# An antibody Fv against ubiquitin-related modifier 1 homolog

The starting design was an antibody Fv modelled against ubiquitin-related modifier 1 homolog from flowering plants. All structures and effects on binding were computed rather than measured.

Target sequence: MQLTLEFGGGLELLCDSVKSHNINVDPQDGEEQLTMKNLLSWVRTNVIKERPEMFMKGDSVRPGVLVLVNDTDWELSGQLETVLEEKDNVVFISTLHGG

Starting design: VH: EVQLVQSGAEVKKPGASVKVSCKASGYTFTRSIMHWVRQAPGQGLEWIGGILVVRRLPFYRRKFQGRVTMTADTSTSTVYMELSSLRSEDTAVYYCARADIHSPTYFDYWGQGTLVTVSS VL: DVQVTQSPSSLSASVGDRVTITCRSSQSAFYGLFENALSWYLHKPGKAPQLLIYEASNRASGVPDRFSGSGSGTDFTLTISSLQPEDFATYYCQQVNIDTWTFGQGTKVEIK

Co-folded model of the target and the binder:
């Protein structure tokens, strides 16, 4: 499955300052679908080069990291259970909340 | 091409409110943080606050906390800034300014400005 | 809170001159994991501000080579290597610290 990953808000610094990645990731053995939880595990291992704690906490993104799938907030598609499809665009951005 | 088109000039009395609009085109509206910056006569640029459009989540400079409200309407690709309890020192040109969600530290496109005059 | 001071506040110069403007802040410029979250803008009367430099040293698209930015932490510099007639304007630095965007007071560059 081919996906585009985008990093922003400084998260690209964790992966050699590369903001956009074209990746190929397949579902786990015996599964028909790739979920966001699976993708995050793959990204931690294959894309993040340093300080993974600045990207993830436990099995999810660190608080303050915005996750978009095709320009839609992942809250609307099930967060970690979001099912990914061919050529989906996934965006991870470190943000600030209002002060 | 990215365009930010703001509503027209306003004249207000002290104590009133003003609501300025900024209509965006030429990019994916939800991929932006829209900021508001003003310039009073003879003064420099002053940041007021911004809104993370995808979450409709505003954040304000402390000075304006309690007087400013920023909202976004994705159906019209428009951001609004409302400033209440107006004073004469709020007389300024108000700009909307876009930051790309990926590189949110700077403003790459600006609206044409909206003059707000507060006078007795 | 964060204070951002430009030097000088104004200057007079001739076409062809090298112009240097400094921007100093009371706290380091960063946003999330970004360091050196500082940008420079050009502003002419009756027009919207125009981005020149972002993230301390990157020229925005279409900005001529004579504009360059440098610096880190709390101290930043904009240099115009050979001033042109269209460069007479007011210049602003803009710094980000955590959740606050702060402009310097501006530097007016006038023709001598």
């Amino acid at each position: 499955m081919q996906l585009t990953l985008e990093f922003g808000g400084g998260l690209e610094l964790l992966c050699d300052s590369v903001k956009s990645h074209n990746i190929n990731v397949d579902p786990q053995d015996g599964e028909e679908q790739l979920t966001m939880k699976n993708l995050l595990s793959w990204v931690r291992t294959n894309v993040i080069k340093e300080r993974p704690e600045m990207f993830m906490k436990g099995d999810s993104v660190r608080p303050g990291v915005l996750v978009l799938v095709n320009d839609t907030d992942w809250e609307l598609s099930g967060q970690l259970e979001t099912v990914l499809e061919e050529k989906d665009n996934v965006v991870f951005i470190s943000t600030l909340h209002g002060g | 091409e990215v365009q930010l088109v703001q509503s027209g000039a306003e004249v207000k009395k002290p104590g009133a409110s003003v609501k300025v609009s900024c209509k965006a085109s030429g990019y994916t509206f939800t991929r932006s943080i829209m900021h508001w910056v003003r310039q009073a006569p003879g003064q420099g640029l002053e940041w007021i606050g911004g809104i993370l459009v995808v979450r409709r989540l505003p954040f304000y400079r402390r000075k304006f906390q309690g007087r400013v409200t920023m909202t976004a309407d994705t159906s019209t690709s428009t951001v609004y800034m409302e400033l209440s309890s107006l004073r004469s020192e709020d007389t300024a040109v108000y700009y909307c300014a876009r930051a790309d969600i990926h590189s949110p530290t700077y403003f790459d496109y600006w609206g044409q400005g909206t003059l707000v005059t507060v006078s007795s | 809170d964060v204070q951002v001071t430009q030097s000088p506040s104004s200057l007079s110069a001739s076409v062809g001159d090298r112009v240097t403007i400094t921007c100093r802040s009371s706290q380091s410029a960063f946003y999330g994991l970004f360091e050196n979250a500082l940008s420079w803008y050009l502003h002419k009367p009756g027009k919207a501000p125009q981005l020149l430099i972002y993230e301390a040293s990157n020229r925005a698209s279409g900005v001529p080579d004579r504009f360059s930015g440098s610096g880190s932490g709390t101290d930043f510099t904009l240099t115009i290597s050979s001033l042109q007639p269209e460069d007479f304007a007011t210049y602003y630095c803009q710094q980000v610290n955590i959740d606050t965007w702060t402009f310097g007071q501006g530097t007016k560059v006038e023709i001598k």

Binder residues carry the prefix H: (heavy chain) or L: (light chain), and target residues have none. Numbering runs sequentially along each chain.

The heavy chain covered the target's strands, with H:Val54 against Leu66 and Leu68, H:Ile101 against Ile93, and H:His102 over Gly8, Val91 and Ile93. Alongside them, H:Arg31 formed salt bridges with Glu6 and Asp71, and H:Arg55 with Asp73. CDR-L1 lay across the Gly9–Gly10 loop, nearby helical residues and Leu96 in the target's tail.

## Variant 1: H:Phe59Asn

H:Phe59 in CDR-H2, which had no consistent contact with the target, was replaced by asparagine. The variant was expected to bind about as well as the start and was not kept. Asparagine only grazed Leu96, suggesting that neither side chain contributed much.

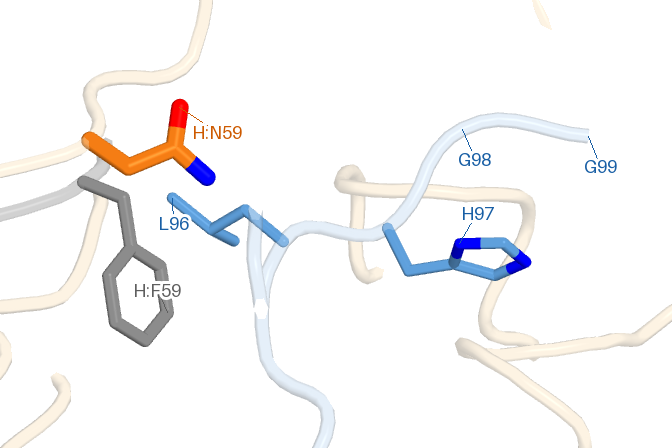
H:Phe59Asn, with the old side chain in gray, the new one in orange, and target residues Leu96 to Gly99 in blue. The close-ups each come from a single predicted structure, whose polar contacts are dashed; some don't hold up in repeat predictions, and the text doesn't count them.

## Variant 2: H:Ile101Asn

In CDR-H3, asparagine replaced H:Ile101, which rested on Ile93. A weaker binder was expected, so the start remained the working design. The variant could not be placed reliably on the target, leaving its contacts unknown. A polar amide was plausibly a poor partner for the hydrophobic Ile93.

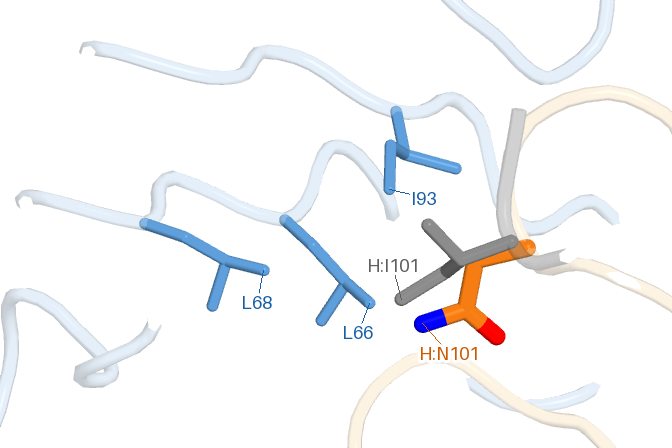
H:Ile101Asn beside target residues Leu66, Leu68 and Ile93.

## Variant 3: L:Phe34Ile

L:Phe34 in CDR-L1 lay against Gly9 and Gly10 and was changed to isoleucine. This variant was expected to be a stronger binder and became the working design. Isoleucine touched the same glycines, while H:Phe59 gained contact with His97. The smaller side chain may have fitted the loop's backbone more comfortably, although the contacts gave no clear explanation.

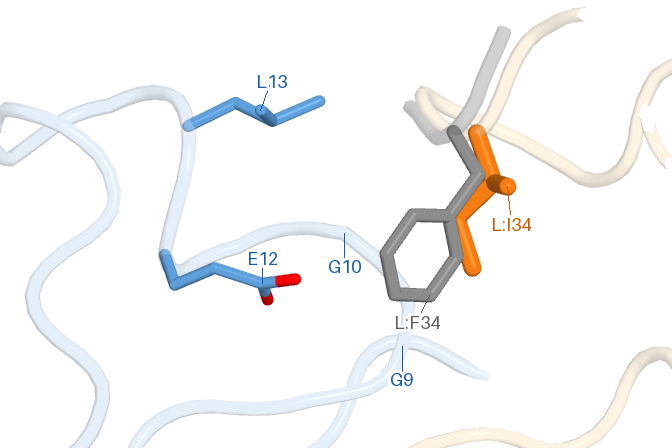
L:Phe34Ile with the target's Gly9, Gly10, Glu12 and Leu13.

## Variant 4: H:Val54Thr

Threonine replaced H:Val54 of CDR-H2, which touched Leu66 in the working design. The result was expected to be a far weaker binder, and valine stayed. Threonine still reached Leu66, while elsewhere L:Leu33 lost contact with Leu11. Valine and threonine have nearly the same shape, so the likely cost was burying a hydroxyl against a hydrophobic strand.

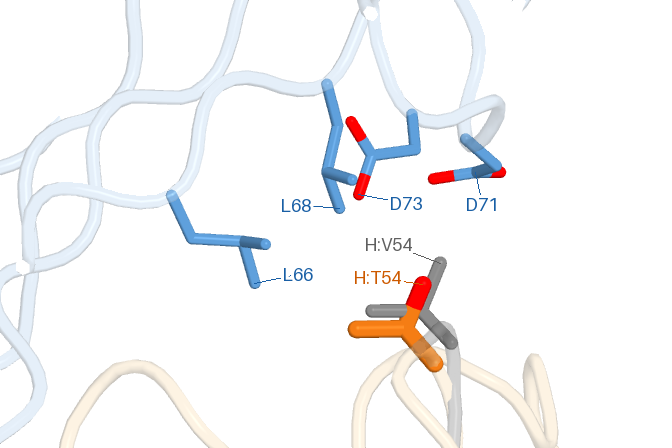
H:Val54Thr near target residues Leu66, Leu68, Asp71 and Asp73.

## Variant 5: H:Pro104His

H:Pro104, a CDR-H3 residue sitting against Gly9, became histidine. Predicted to bind more weakly, the variant was set aside. Histidine kept Gly9 and added Ile93 and Thr95, while H:Ile101 reached Leu66 and H:His102 pressed against Glu6. These added contacts did not explain the loss. Proline restricts the backbone and may have held the loop in a useful shape.

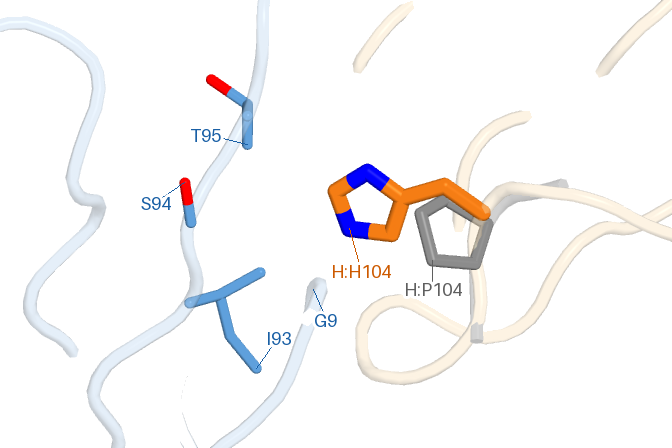
H:Pro104His with the target's Gly9, Ile93, Ser94 and Thr95.

## Variant 6: H:His102Leu

Leucine was substituted for H:His102 in CDR-H3, which hydrogen-bonded to Glu6, lay on Gly8 and Ile93, and shared a backbone hydrogen bond with Gly9. The mutation was expected to give a stronger binder and was carried forward with L:Phe34Ile.

Leucine gave up the bond to Glu6 but kept the rest. Elsewhere, H:Ser103 gained a hydrogen bond to Lys19, H:Arg31 settled against Asp71 while losing its bond to Asn89, and H:Leu57 left His97. Nonpolar packing beside Ile93 was probably worth more than histidine's polar bond.

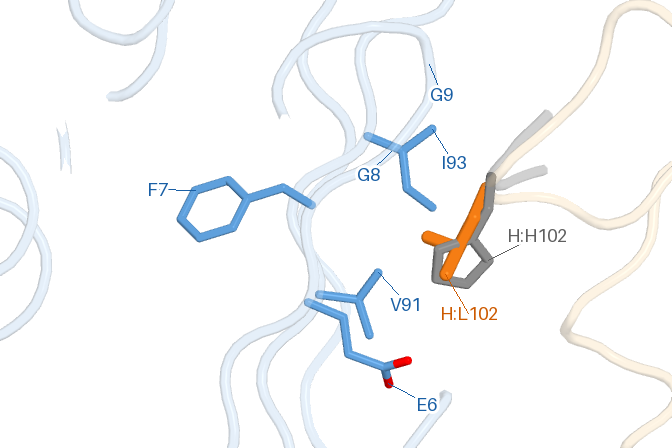
H:His102Leu among target residues Glu6 to Gly9, Val91 and Ile93.

## Variant 7: L:Tyr31Glu

L:Tyr31 in CDR-L1 leaned on Thr95 and Leu96 and hydrogen-bonded to the Leu96 backbone. With glutamate in its place, expected binding was essentially unchanged, and the working design kept tyrosine. Glutamate retained only the packing against Leu96, which suggested that the hydrogen bond was dispensable.

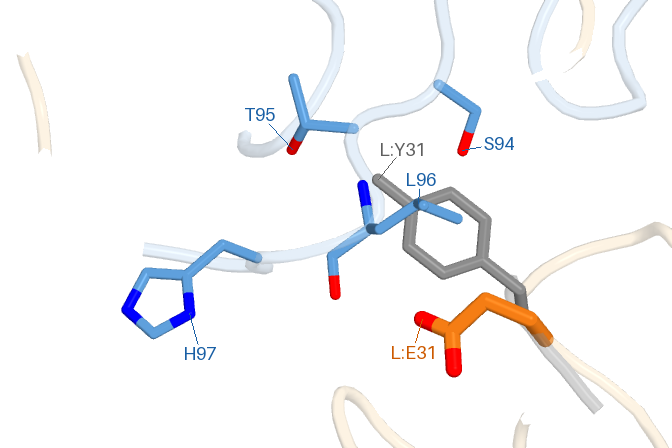
L:Tyr31Glu alongside the target's Ser94 to His97.

## Variant 8: L:Trp101Gln

Glutamine replaced L:Trp101, a CDR-L3 residue in contact with His97. The variant was expected to be neither a stronger nor a weaker binder and was not adopted. Glutamine made no lasting contact, so the large ring had probably gained little from this part of the tail.

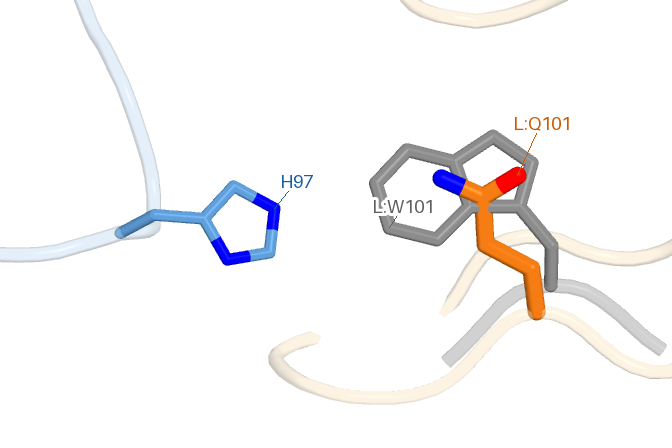
L:Trp101Gln and the target's His97.

## Variant 9: H:Arg31Glu

H:Arg31 in CDR-H1 formed salt bridges with Glu6 and Asp71 and also lay against Asp71. Reversing its charge with glutamate gave a much weaker predicted binder, so arginine was retained. Both salt bridges disappeared, and glutamate remained against the similarly charged Asp71. Lost attraction and new repulsion probably outweighed the contacts gained by L:Tyr31 with Gly9 and by L:Asp99 and L:Trp101 with Leu96.

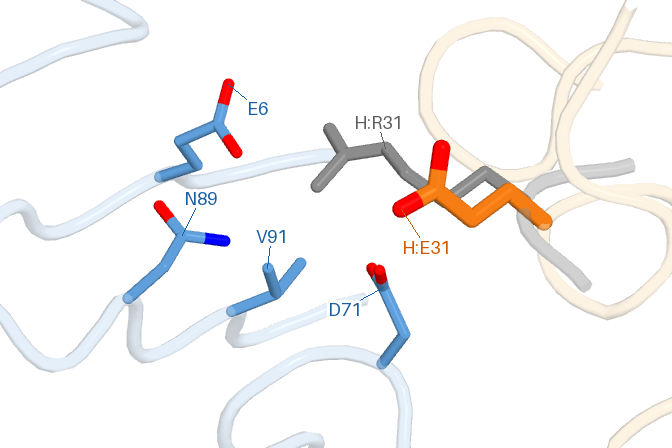
H:Arg31Glu with target residues Glu6, Asp71, Asn89 and Val91.

## Variant 10: L:Ile98Val

L:Ile98 in CDR-L3, which only brushed Leu96, was shortened to valine. A comparable binder was expected, and the working design stayed as it was. Valine touched Leu96 just as lightly, so the missing carbon had apparently done little.

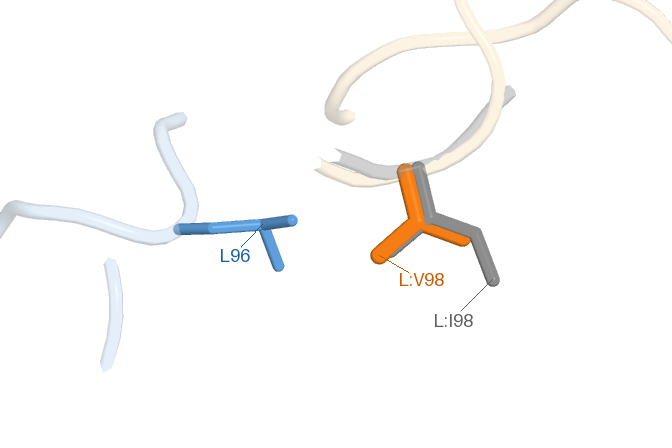
L:Ile98Val next to the target's Leu96.

## Variant 11: L:Gly32Val

Valine was introduced at L:Gly32, a CDR-L1 position in marginal contact with Leu96. Predicted binding held about level, and glycine was kept. Valine rested on Thr95 and Leu96, H:Arg55 gained a hydrogen bond to the Gly98 backbone, and H:Leu57 met His97. Contacts with the tail may have been worth little because chain ends are often mobile and costly to hold still.

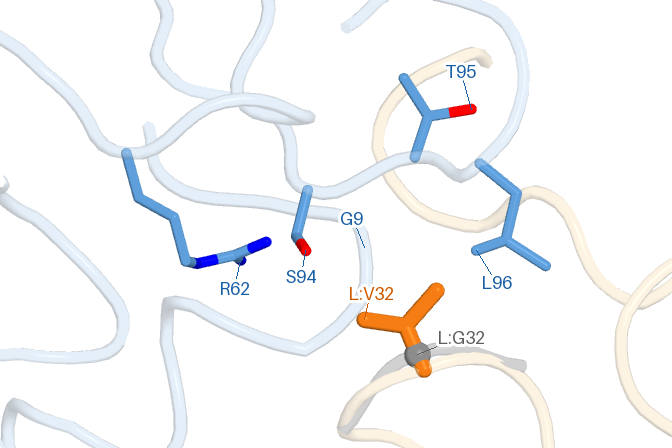
L:Gly32Val with the target's Gly9, Arg62 and Ser94 to Leu96.

## Variant 12: H:Pro104Arg

H:Pro104, still against Gly9, was changed to arginine. This variant was expected to be a weaker binder and was dropped. Arginine left Gly9 for Ile93 and Thr95 and hydrogen-bonded to the Gly99 backbone. H:Leu52 reached Gly99 and H:Arg55 bonded to the Gly98 backbone, but H:Ser103 lost its bond to Lys19. As with histidine, greater reach did not help, which again pointed to proline's compact, rigid ring as a support for the loop.

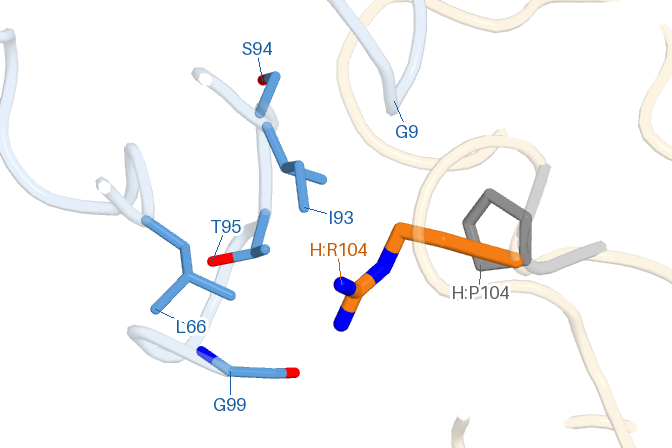
H:Pro104Arg amid target residues Gly9, Leu66, Ile93 to Thr95 and Gly99.

## Variant 13: L:Leu33Gln

L:Leu33 in CDR-L1 nestled among Gly10, Leu11, Leu14 and Met54. Exchanging it for glutamine was expected to make a weaker binder, and leucine stayed. Glutamine hydrogen-bonded to Arg51 but kept only Met54 of the former partners. The new bond apparently could not make up for the lost hydrophobic packing.

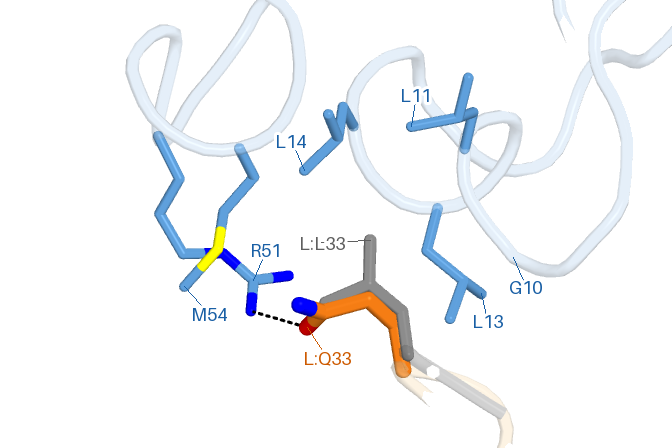
L:Leu33Gln with the target's Gly10, Leu11, Leu13, Leu14, Arg51 and Met54.

## Variant 14: L:Tyr31Phe

Phenylalanine replaced L:Tyr31, which touched Thr95 and Leu96 and bonded to the Leu96 backbone. A stronger binder was expected, and the mutation joined the working design. The new ring contacted only Thr95, so the contacts alone did not account for the gain. Glutamate had also lost the hydrogen bond without evident cost. Perhaps phenylalanine did better by keeping the ring while having no polar group to strip of water.

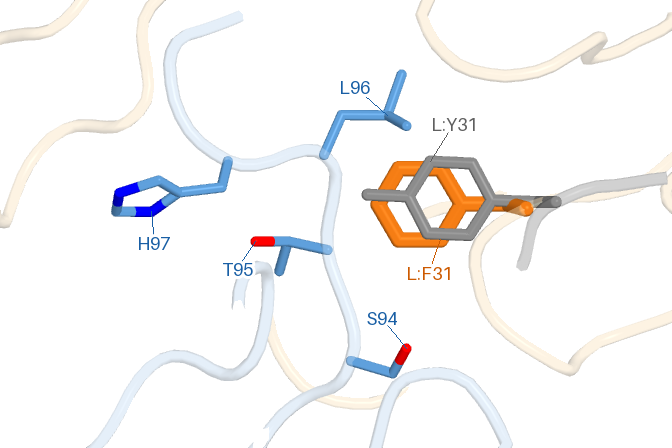
L:Tyr31Phe beside target residues Ser94 to His97.

## Variant 15: L:Leu33Thr

Threonine took the place of L:Leu33, which now shared a backbone hydrogen bond with Gly9 besides touching Gly10, Leu11, Leu14 and Met54. The variant was expected to be a far weaker binder and was not kept.

Threonine stayed against Gly10 and Met54 and bonded to the Gly10 backbone, but lost Gly9, Leu11 and Leu14. New contacts of H:Phe59 with Leu96, H:Leu102 with Glu6 and H:Pro104 with Gly9 did not compensate. Both polar replacements had lost the target's leucines, and threonine's shorter reach may have deepened the penalty.

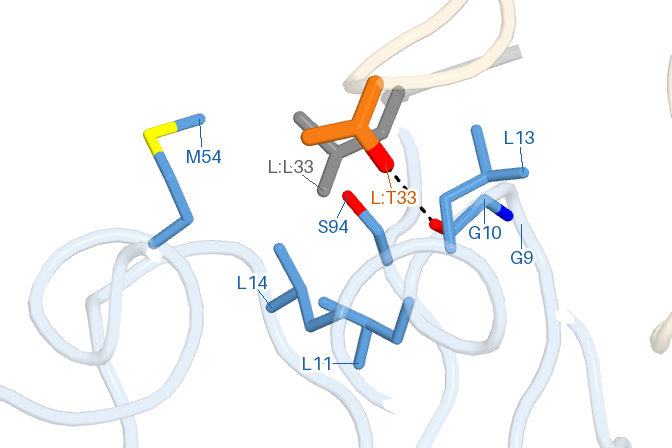
L:Leu33Thr among the target's Gly9 to Leu11, Leu13, Leu14 and Met54.

## Variant 16: L:Ile98Gly

L:Ile98, by now resting on Leu96, was reduced to glycine. The expectation was a binder of similar strength, and isoleucine remained. Glycine scarcely reached Leu96. Together with the valine result, this suggested that the side chain mattered little.

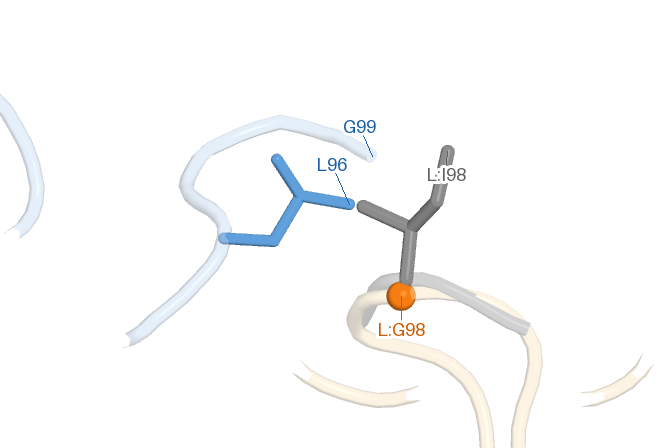
L:Ile98Gly with target residues Leu96 and Gly99.

## The design with L:Phe34Ile, H:His102Leu and L:Tyr31Phe

The best design combined these three mutations. It was expected to be a far stronger binder than the start, and its interface was modelled with confidence.

Final design: VH: EVQLVQSGAEVKKPGASVKVSCKASGYTFTRSIMHWVRQAPGQGLEWIGGILVVRRLPFYRRKFQGRVTMTADTSTSTVYMELSSLRSEDTAVYYCARADILSPTYFDYWGQGTLVTVSS VL: DVQVTQSPSSLSASVGDRVTITCRSSQSAFFGLIENALSWYLHKPGKAPQLLIYEASNRASGVPDRFSGSGSGTDFTLTISSLQPEDFATYYCQQVNIDTWTFGQGTKVEIK

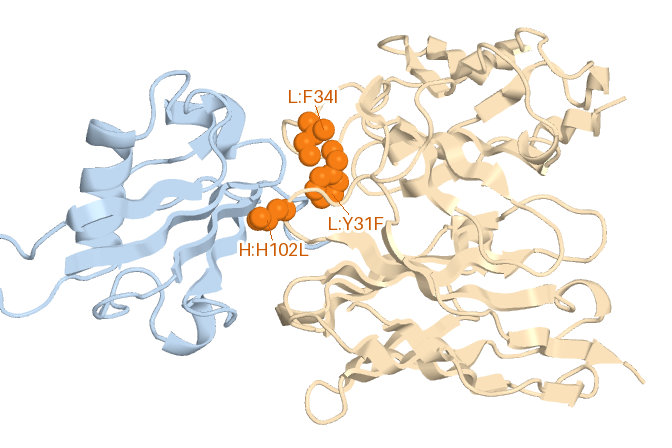
The whole final complex, with the target in pale blue, the binder in pale orange and side chains that differ from the start as orange spheres.

## What this target wants from a binder

The predictions favored nonpolar side chains on two patches. On the strand surface around Leu66, Leu68 and Ile93, H:Val54, H:Ile101 and H:Leu102 each outperformed a more polar alternative. On the helical patch of Leu11, Leu14 and Met54, L:Leu33 was preferred even to residues that made new hydrogen bonds. Around Gly9, where the backbones of H:Leu102 and L:Leu33 bonded to the target, H:Pro104 and L:Ile34 fared better than larger side chains. Beside Thr95, the plain aromatic ring of L:Phe31 was favored.

Positive charge suited the acidic border. H:Arg31 paired with Glu6 and Asp71, and H:Arg55 with Asp73 and Glu75, although H:Arg55 was never varied.

The predictions argued against putting polar groups on the hydrophobic patches, placing negative charge beside Asp71, or trading H:Pro104 for a bulky residue. They gave little reward for extra contacts with the tail from Leu96 onward.